Engineer: The target is a putative pterin-4-alpha-carbinolamine dehydratase: MTDLSQKHCVPCEGGDPPLTEEEEDGLIKKVNGWFLLRDGEHKIRKVFKLKSFKEAMRLVNSIATIAEKEGHHPDIYIFYNKVQIELFTHAVGGLSENDFIMASKIDLI

The starting antibody Fv, numbered sequentially along each chain, is: VH: QVQLQQSGAELVRPGASVTLSCKASGYDFTDLDIHWVKQTPVHGLEWIGTIFPADGFDAYNQKFKGKAILTAGKSSSTAYMELRSLTSEDSAVYYCTGTYLAIFYWGQGTLVTVSA VL: DVVMTQTPLSLPVSLGDQASISCRSSQSLDDENTRNFLHWYLQKPGQSPNLLIYKISNRASGVPDRFSGSGSGTDFTLKISRVEAEDLGVYFCSQSSIDSQTFGGGTKLEIK

Computed backbone of the complex, before any changes:
Amino acid sequence: MTDLSQKHCVPCEGGDPPLTEEEEDGLIKKVNGWFLLRDGEHKIRKVFKLKSFKEAMRLVNSIATIAEKEGHHPDIYIFYNKVQIELFTHAVGGLSENDFIMASKIDLI
Amino acid sequence: QVQLQQSGAELVRPGASVTLSCKASGYDFTDLDIHWVKQTPVHGLEWIGTIFPADGFDAYNQKFKGKAILTAGKSSSTAYMELRSLTSEDSAVYYCTGTYLAIFYWGQGTLVTVSA
Amino acid sequence: DVVMTQTPLSLPVSLGDQASISCRSSQSLDDENTRNFLHWYLQKPGQSPNLLIYKISNRASGVPDRFSGSGSGTDFTLKISRVEAEDLGVYFCSQSSIDSQTFGGGTKLEIK
């Protein structure tokens, strides 16, 4: 079941705590191919390698559409035909459920 | 709820061109990828191409390059497919489909009949 | 292009039977970075195709749990645990990616 992808991001308040490591470990299993990074502020990362720059930019534009609709925006790095996506939540200083909701939606593109 | 309403049936002569339309409602048109699919008894379902109305980005099946031209009107929430230089091989039902994440919608189809 | 081959072309059943439809791709669909996705559609008589299963095994909204999809690599299966009259029609598998879609030739599920 891809129930994260059916959820919608909600605004995080300043002062809300980030997810615990146990919560992160549970949620990372519900997304595909994302790496959980804990060196510094916690974030998740996925790298896509596409066949061409045209396909990379189409993926980026699709992600941008989702991000604007959800009000939750990843860091996007474009290296020709590679796209690196990083997700974290500034307001909590780490990861929130929104980061995993976004990752699950990106997995459906 | 997304609805894709396609234009009505077309009876056209060989050598002519026709433009089919696909109007989206119930959803932000610029969120959707719009795909066009041909259906015949002989070849089944064949993907023609895709347009992403937000930026006009397109991709075509090689078989249909030069036959089909995809465009979109964002203000009218309508996708268009022009079929050029029609022959009897172009007689088919043509569908538009719209996708966004796990959302997949099909229009009702437009019958095109090419007859001398 | 990824070629999708369905078998059987016609599948006669009695109501209540279990049915199984196979779809084989010419290339592996396992590489998550190429983003080739396997879907199943049902086209009932006189209707447009409708999504049944997306990404191998996820049922679309409103699809009964008697439908299940499975598979990996190049081999994929749609199963119907107990066929009902409303399940009759033509089933198609497809693969989709950012710049391509291809469809299987269809399997007609019909009464014996």

Analyst: The structures here are modeled rather than measured, so every effect on binding is a prediction.

Engineer: Assume heavy-chain Leu101Glu is introduced. Is binding predicted to drop?

Analyst: Yes, it's predicted to drop sharply. In CDR-H3, Leu101 nestles against the target's helical residues Ile66, Lys105 and Leu108. Glutamate leaves no reliable binding pose, probably because burying a charge on this largely hydrophobic patch is costly.

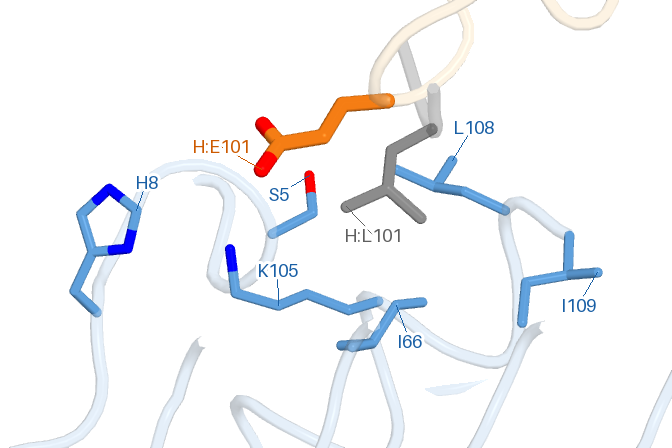
Heavy-chain Leu101Glu near target Ile66, Lys105 and Leu108, with the old side chain gray, the new one orange and target residues blue. Dashes in these pictures mark polar contacts in a single prediction; a bond that most other predictions lack is treated as absent in the text.

Engineer: Quick check on light-chain Asn33Tyr: gain, loss, or wash?

Analyst: A predicted wash. Asn33 in CDR-L1 only grazes target Lys49. The tyrosine ring rests against that lysine, but the added contact brings no clear benefit, so the parent sequence stays.

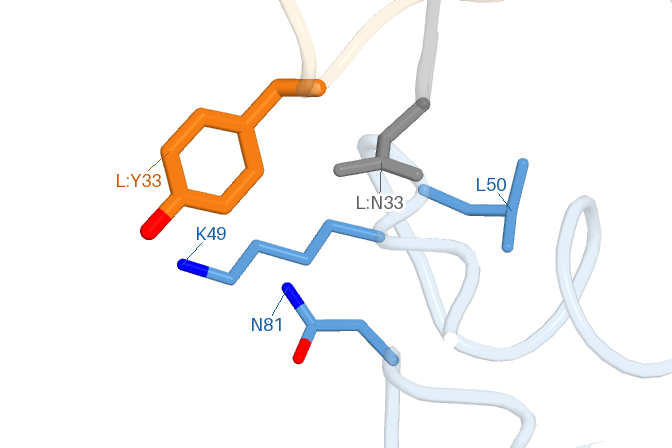
Light-chain Asn33Tyr near target Lys49 and Leu50, with the old binder laid onto the new pose.

Engineer: Does heavy-chain Leu101Phe with light-chain Asn33Asp help or hurt?

Analyst: It hurts badly in the prediction. The parent's contacts, from Leu101 to target Ile66, Lys105 and Leu108 and faintly from Asn33 to target Lys49, give way to an uncertain pose. Position 101 may need leucine's shape as well as its hydrophobicity, though the aspartate could share the blame.

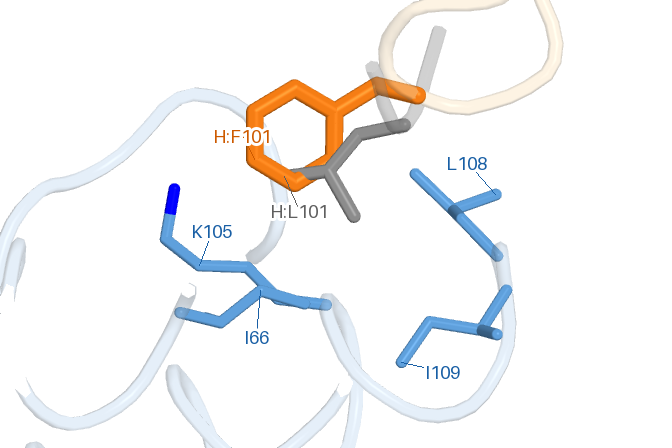
Heavy-chain Leu101Phe near target Ile66, Lys105 and Leu108.

Engineer: Suppose we introduce light-chain Arg35Asn. Is binding predicted to drop?

Analyst: No, it's predicted to stay about level, so the parent sequence stands. Arg35 lies against target Phe48 and hydrogen-bonds to the backbone of Ile106, Asp107 and Ile109, but sits near the target's like-charged Lys46. Asparagine removes that repulsion and keeps the bonds to Ile106 and Asp107. Light-chain Asn33 gains a backbone bond to target Lys49, while heavy-chain Leu101 loses target Ile66. These shifts may roughly cancel.

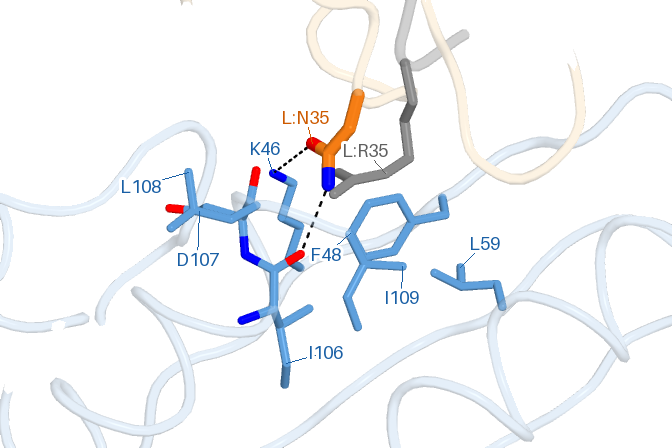
Light-chain Arg35Asn near target Lys46, Phe48, Ile106, Asp107 and Ile109.

Engineer: Heavy-chain Tyr27Trp with Phe52Glu: gain, loss, or wash?

Analyst: A predicted loss. Phe52 in CDR-H2 has no stable target contact, and glutamate there forms a salt bridge with target Arg58. But tryptophan in CDR-H1 gives up Tyr27's hydrogen bond to target Lys69. Either replacement could be responsible, and a new salt bridge evidently doesn't guarantee a better design.

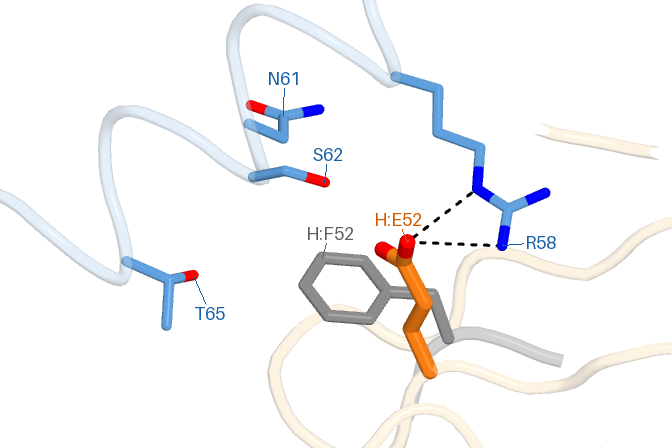
Heavy-chain Phe52Glu near target Arg58, Asn61 and Ser62.

Engineer: Do heavy-chain Tyr27Lys and Asp55Glu, with light-chain Asn58Asp, help or hurt?

Analyst: Neither, by prediction, so none is kept. Lys27 loses the bond to target Lys69, but heavy-chain Thr30 picks one up. The longer Glu55 trades aspartate's hydrogen bond with target Asn61 for one with Thr65, still touching Asn61. Light-chain position 58 makes no lasting contact either way. Heavy-chain Tyr100 and Leu101 lose target Ile66, which the new contacts may offset.

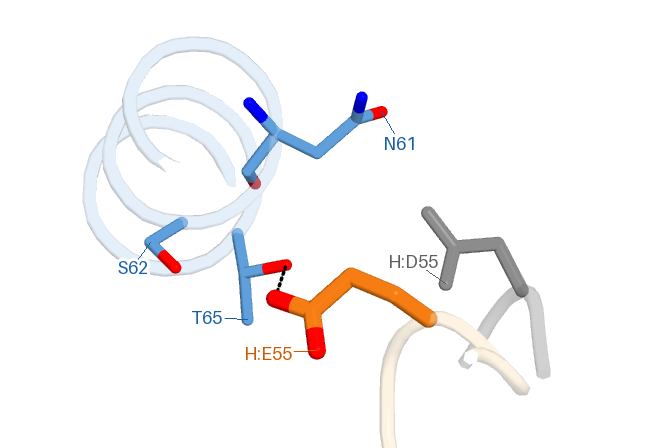
Heavy-chain Asp55Glu near target Asn61 and Thr65.

Engineer: Assume heavy-chain Thr50Val and Leu101Phe go in with light-chain Phe37Tyr. Is binding predicted to drop?

Analyst: Yes, a steep drop is predicted, and no dependable pose remains. In the parent, Thr50 has no regular target contact, Phe37 leans on target Ile109, and Leu101 covers the Ile66 patch. Leu101Phe is the likeliest suspect, since both designs carrying it fare so poorly, but neither isolates it.

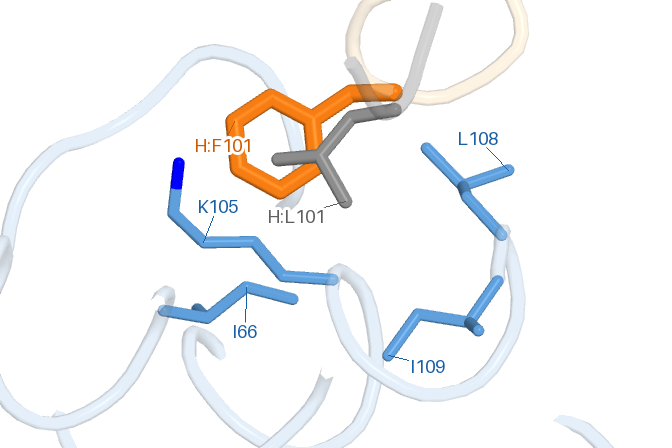
Heavy-chain Leu101Phe beside target Ile66, Leu108 and Ile109.

Engineer: Quick check on heavy-chain Tyr100Glu with light-chain Arg35Phe: gain, loss, or wash?

Analyst: A large predicted loss, with the pose unresolved. Tyr100 lies across target Ile66 and Lys69, and glutamate might suit the lysine's charge but would cover the isoleucine poorly. Phenylalanine's side chain also can't make Arg35's hydrogen bonds to the target backbone. The two effects can't be separated.

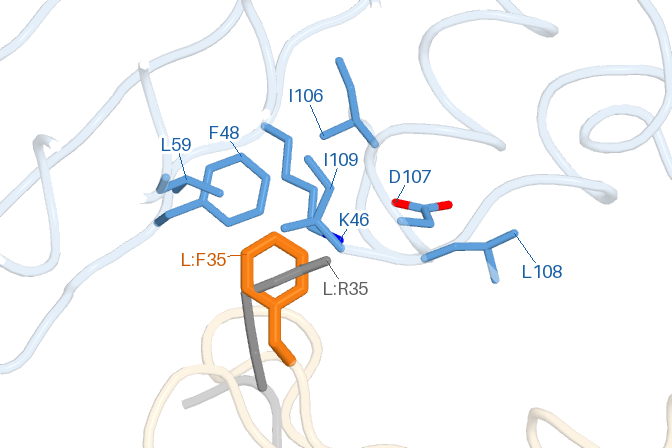
Light-chain Arg35Phe near target Phe48, Ile106, Asp107 and Ile109.

Engineer: Does light-chain Arg35Pro with Phe37Leu help or hurt?

Analyst: It's predicted to help, and this becomes the parent sequence. Proline gives up arginine's contacts, along with the repulsion from target Lys46. Position 37 shifts from target Ile109 to Leu108, and light-chain Tyr54 gains a hydrogen bond to target Gln6, while heavy-chain Tyr27 loses its bond to target Lys69. Charge relief alone seems insufficient, since Arg35Asn offers that too. Proline may stiffen CDR-L1 usefully, or leucine may fit better.

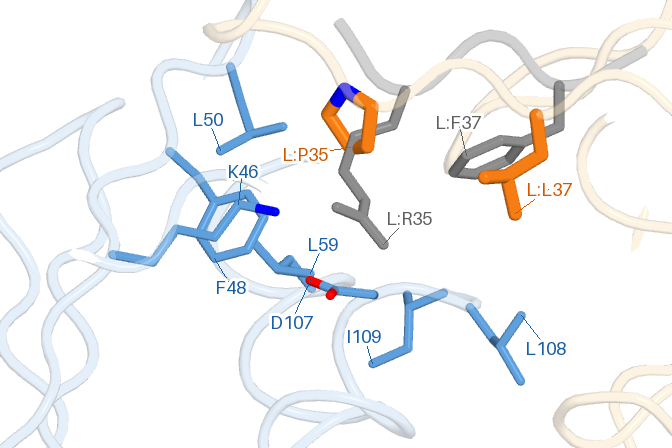
Light-chain Arg35Pro and Phe37Leu near target Lys46, Phe48, Leu108 and Ile109.

Engineer: Say light-chain Tyr54Arg and Lys55Ile are introduced. Is binding predicted to drop?

Analyst: Yes, it's predicted to drop. Tyr54, a framework residue, hydrogen-bonds to target Asp3 and Gln6, and both it and Lys55 rest on target Leu108. Arginine offers only a salt bridge to Asp3, and isoleucine just brushes Leu108. Light-chain Leu37 also loses that leucine, and heavy-chain Tyr100 loses target Ile66 and Lys69. Poorer hydrophobic coverage plausibly outweighs the new charge pair.

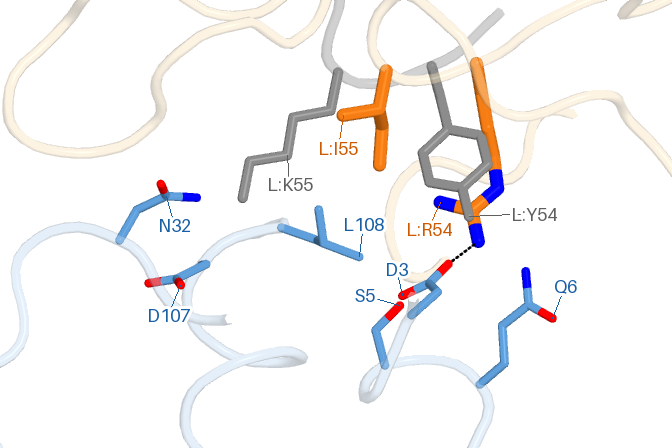
Light-chain Tyr54Arg and Lys55Ile near target Asp3, Gln6 and Leu108.

Engineer: Light-chain Asp99Ala: gain, loss, or wash?

Analyst: A predicted gain, and it joins the parent sequence. Asp99 in CDR-L3 presses against target Glu55, putting negative charges side by side. Alanine keeps the contact without the charge, which is the likely explanation. Light-chain Pro35 also settles against target Leu50.

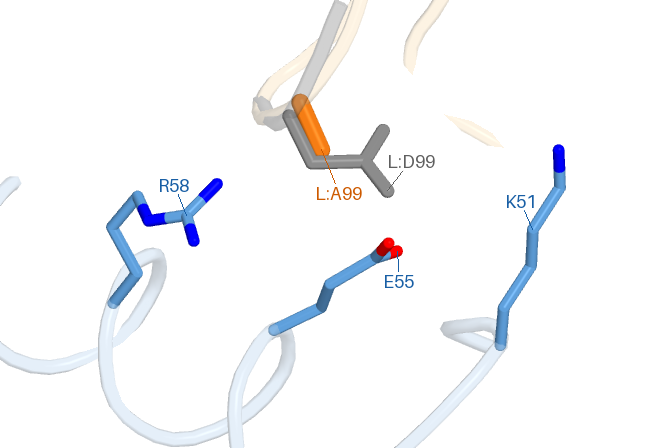
Light-chain Asp99Ala near target Glu55 and Arg58.

Engineer: Does light-chain Leu37His with Gln101Arg help or hurt?

Analyst: It helps in the prediction, and both replacements are kept. Position 37 exchanges leucine's contact with target Leu108 for a hydrogen bond to the backbone of Ile109. Light-chain Lys55 swaps its salt bridge with target Asp107 for a bond to that residue's backbone. Light-chain position 101 has no persistent target contact before or after, so histidine is the more visible candidate, though an indirect effect of arginine is possible.

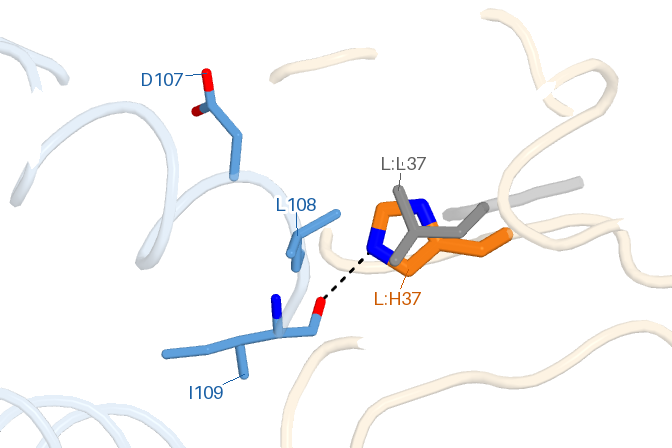
Light-chain Leu37His near target Asp107, Leu108 and Ile109.

Engineer: Assume heavy-chain Phe52Val and Leu101Trp are introduced. Is binding predicted to drop?

Analyst: Yes, it's predicted to drop. Phe52 touches target Arg58 in this parent, and valine does too. Tryptophan keeps target Leu108 and reaches Ser5, but abandons Ile66 and Lys105. That again suggests leucine fits this patch better than an aromatic ring, although the smaller valine may contribute.

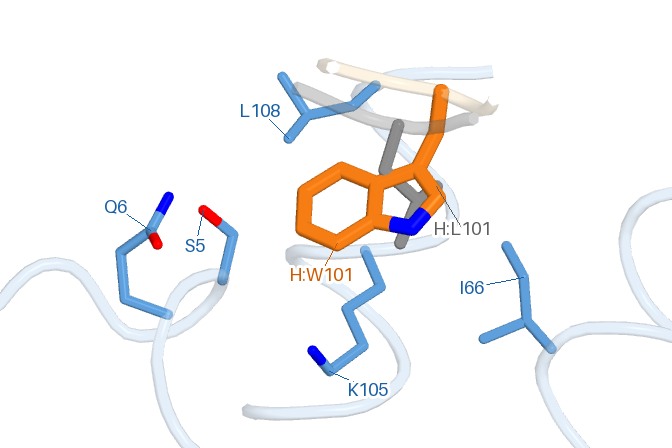
Heavy-chain Leu101Trp near target Ser5, Ile66, Lys105 and Leu108.

Engineer: Quick check on light-chain Pro35Leu with Ala99Asp: gain, loss, or wash?

Analyst: A predicted wash, leaving the parent sequence unchanged. Leucine trades proline's contact with target Leu50 for Phe48, Asp107 and Ile109, while aspartate restores the repulsion with target Glu55. Since removing that charge is favorable by itself, the leucine's broader packing may be compensating.

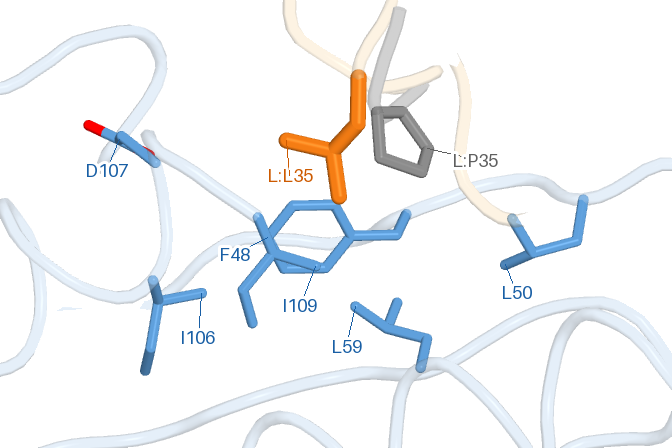
Light-chain Pro35Leu near target Phe48, Leu50, Asp107 and Ile109.

Engineer: Do heavy-chain Phe52Tyr and Phe57Gly, with light-chain Asn33Glu, help or hurt?

Analyst: They're predicted to help, and all are kept. Tyr52 stays against target Arg58, while glycine surrenders Phe57's contact with target Lys54 and most of that with Arg58. Glu33 loses asparagine's bond to the backbone of target Val47 but retains the backbone pairing with Lys49. Light-chain Thr34 adds a bond to that lysine's backbone, and heavy-chain Tyr27 regains target Lys69. Glutamate may suit the nearby lysines, but no single replacement can be credited.

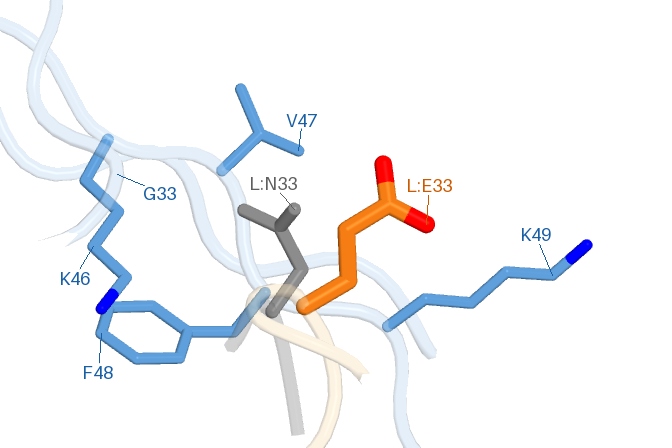
Light-chain Asn33Glu near target Lys46, Val47 and Lys49.

Engineer: Which design is best overall?

Analyst: That last one, predicted to bind far better than the start, with a confidently modeled interface. It carries heavy-chain Phe52Tyr and Phe57Gly, and light-chain Asn33Glu, Arg35Pro, Phe37His, Asp99Ala and Gln101Arg: VH: QVQLQQSGAELVRPGASVTLSCKASGYDFTDLDIHWVKQTPVHGLEWIGTIYPADGGDAYNQKFKGKAILTAGKSSSTAYMELRSLTSEDSAVYYCTGTYLAIFYWGQGTLVTVSA VL: DVVMTQTPLSLPVSLGDQASISCRSSQSLDDEETPNHLHWYLQKPGQSPNLLIYKISNRASGVPDRFSGSGSGTDFTLKISRVEAEDLGVYFCSQSSIASRTFGGGTKLEIK

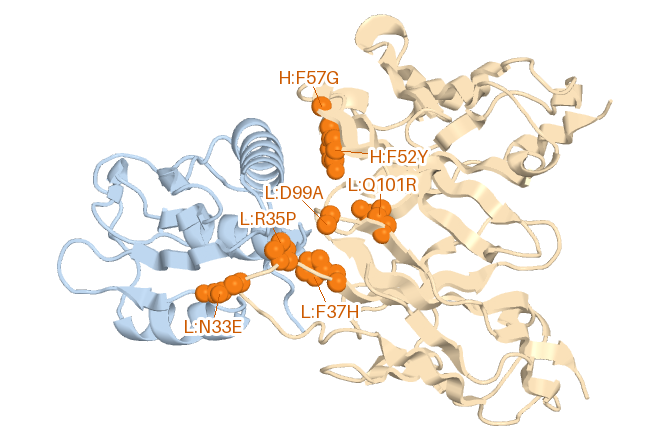
The whole final complex, with the target pale blue, the binder pale orange and side chains that differ from the start as orange spheres.

Engineer: So what does this target want from a binder?

Analyst: The predictions favor hydrophobic coverage of target Ile66 and Leu108, supplied by heavy-chain Tyr100 and Leu101 and light-chain Tyr54. Polar partners surround that core. Heavy-chain Tyr27 and Asp31 engage target Lys69, while target Arg58 takes a salt bridge from heavy-chain Asp55 and packing from heavy-chain Tyr52 and light-chain Ile98.

The target's exposed backbone suits hydrogen bonding, from light-chain Glu33 and Thr34 at Lys49, and from light-chain His37 and Lys55 around Asp107 and Ile109. The favored designs have uncharged residues at light-chain position 35, and alanine is preferred at light-chain 99.

The predictions argue against an acid facing target Glu55, a charge or aromatic ring at heavy-chain 101, and trading established packing for a new salt bridge, though the last two lessons rest partly or wholly on combined replacements.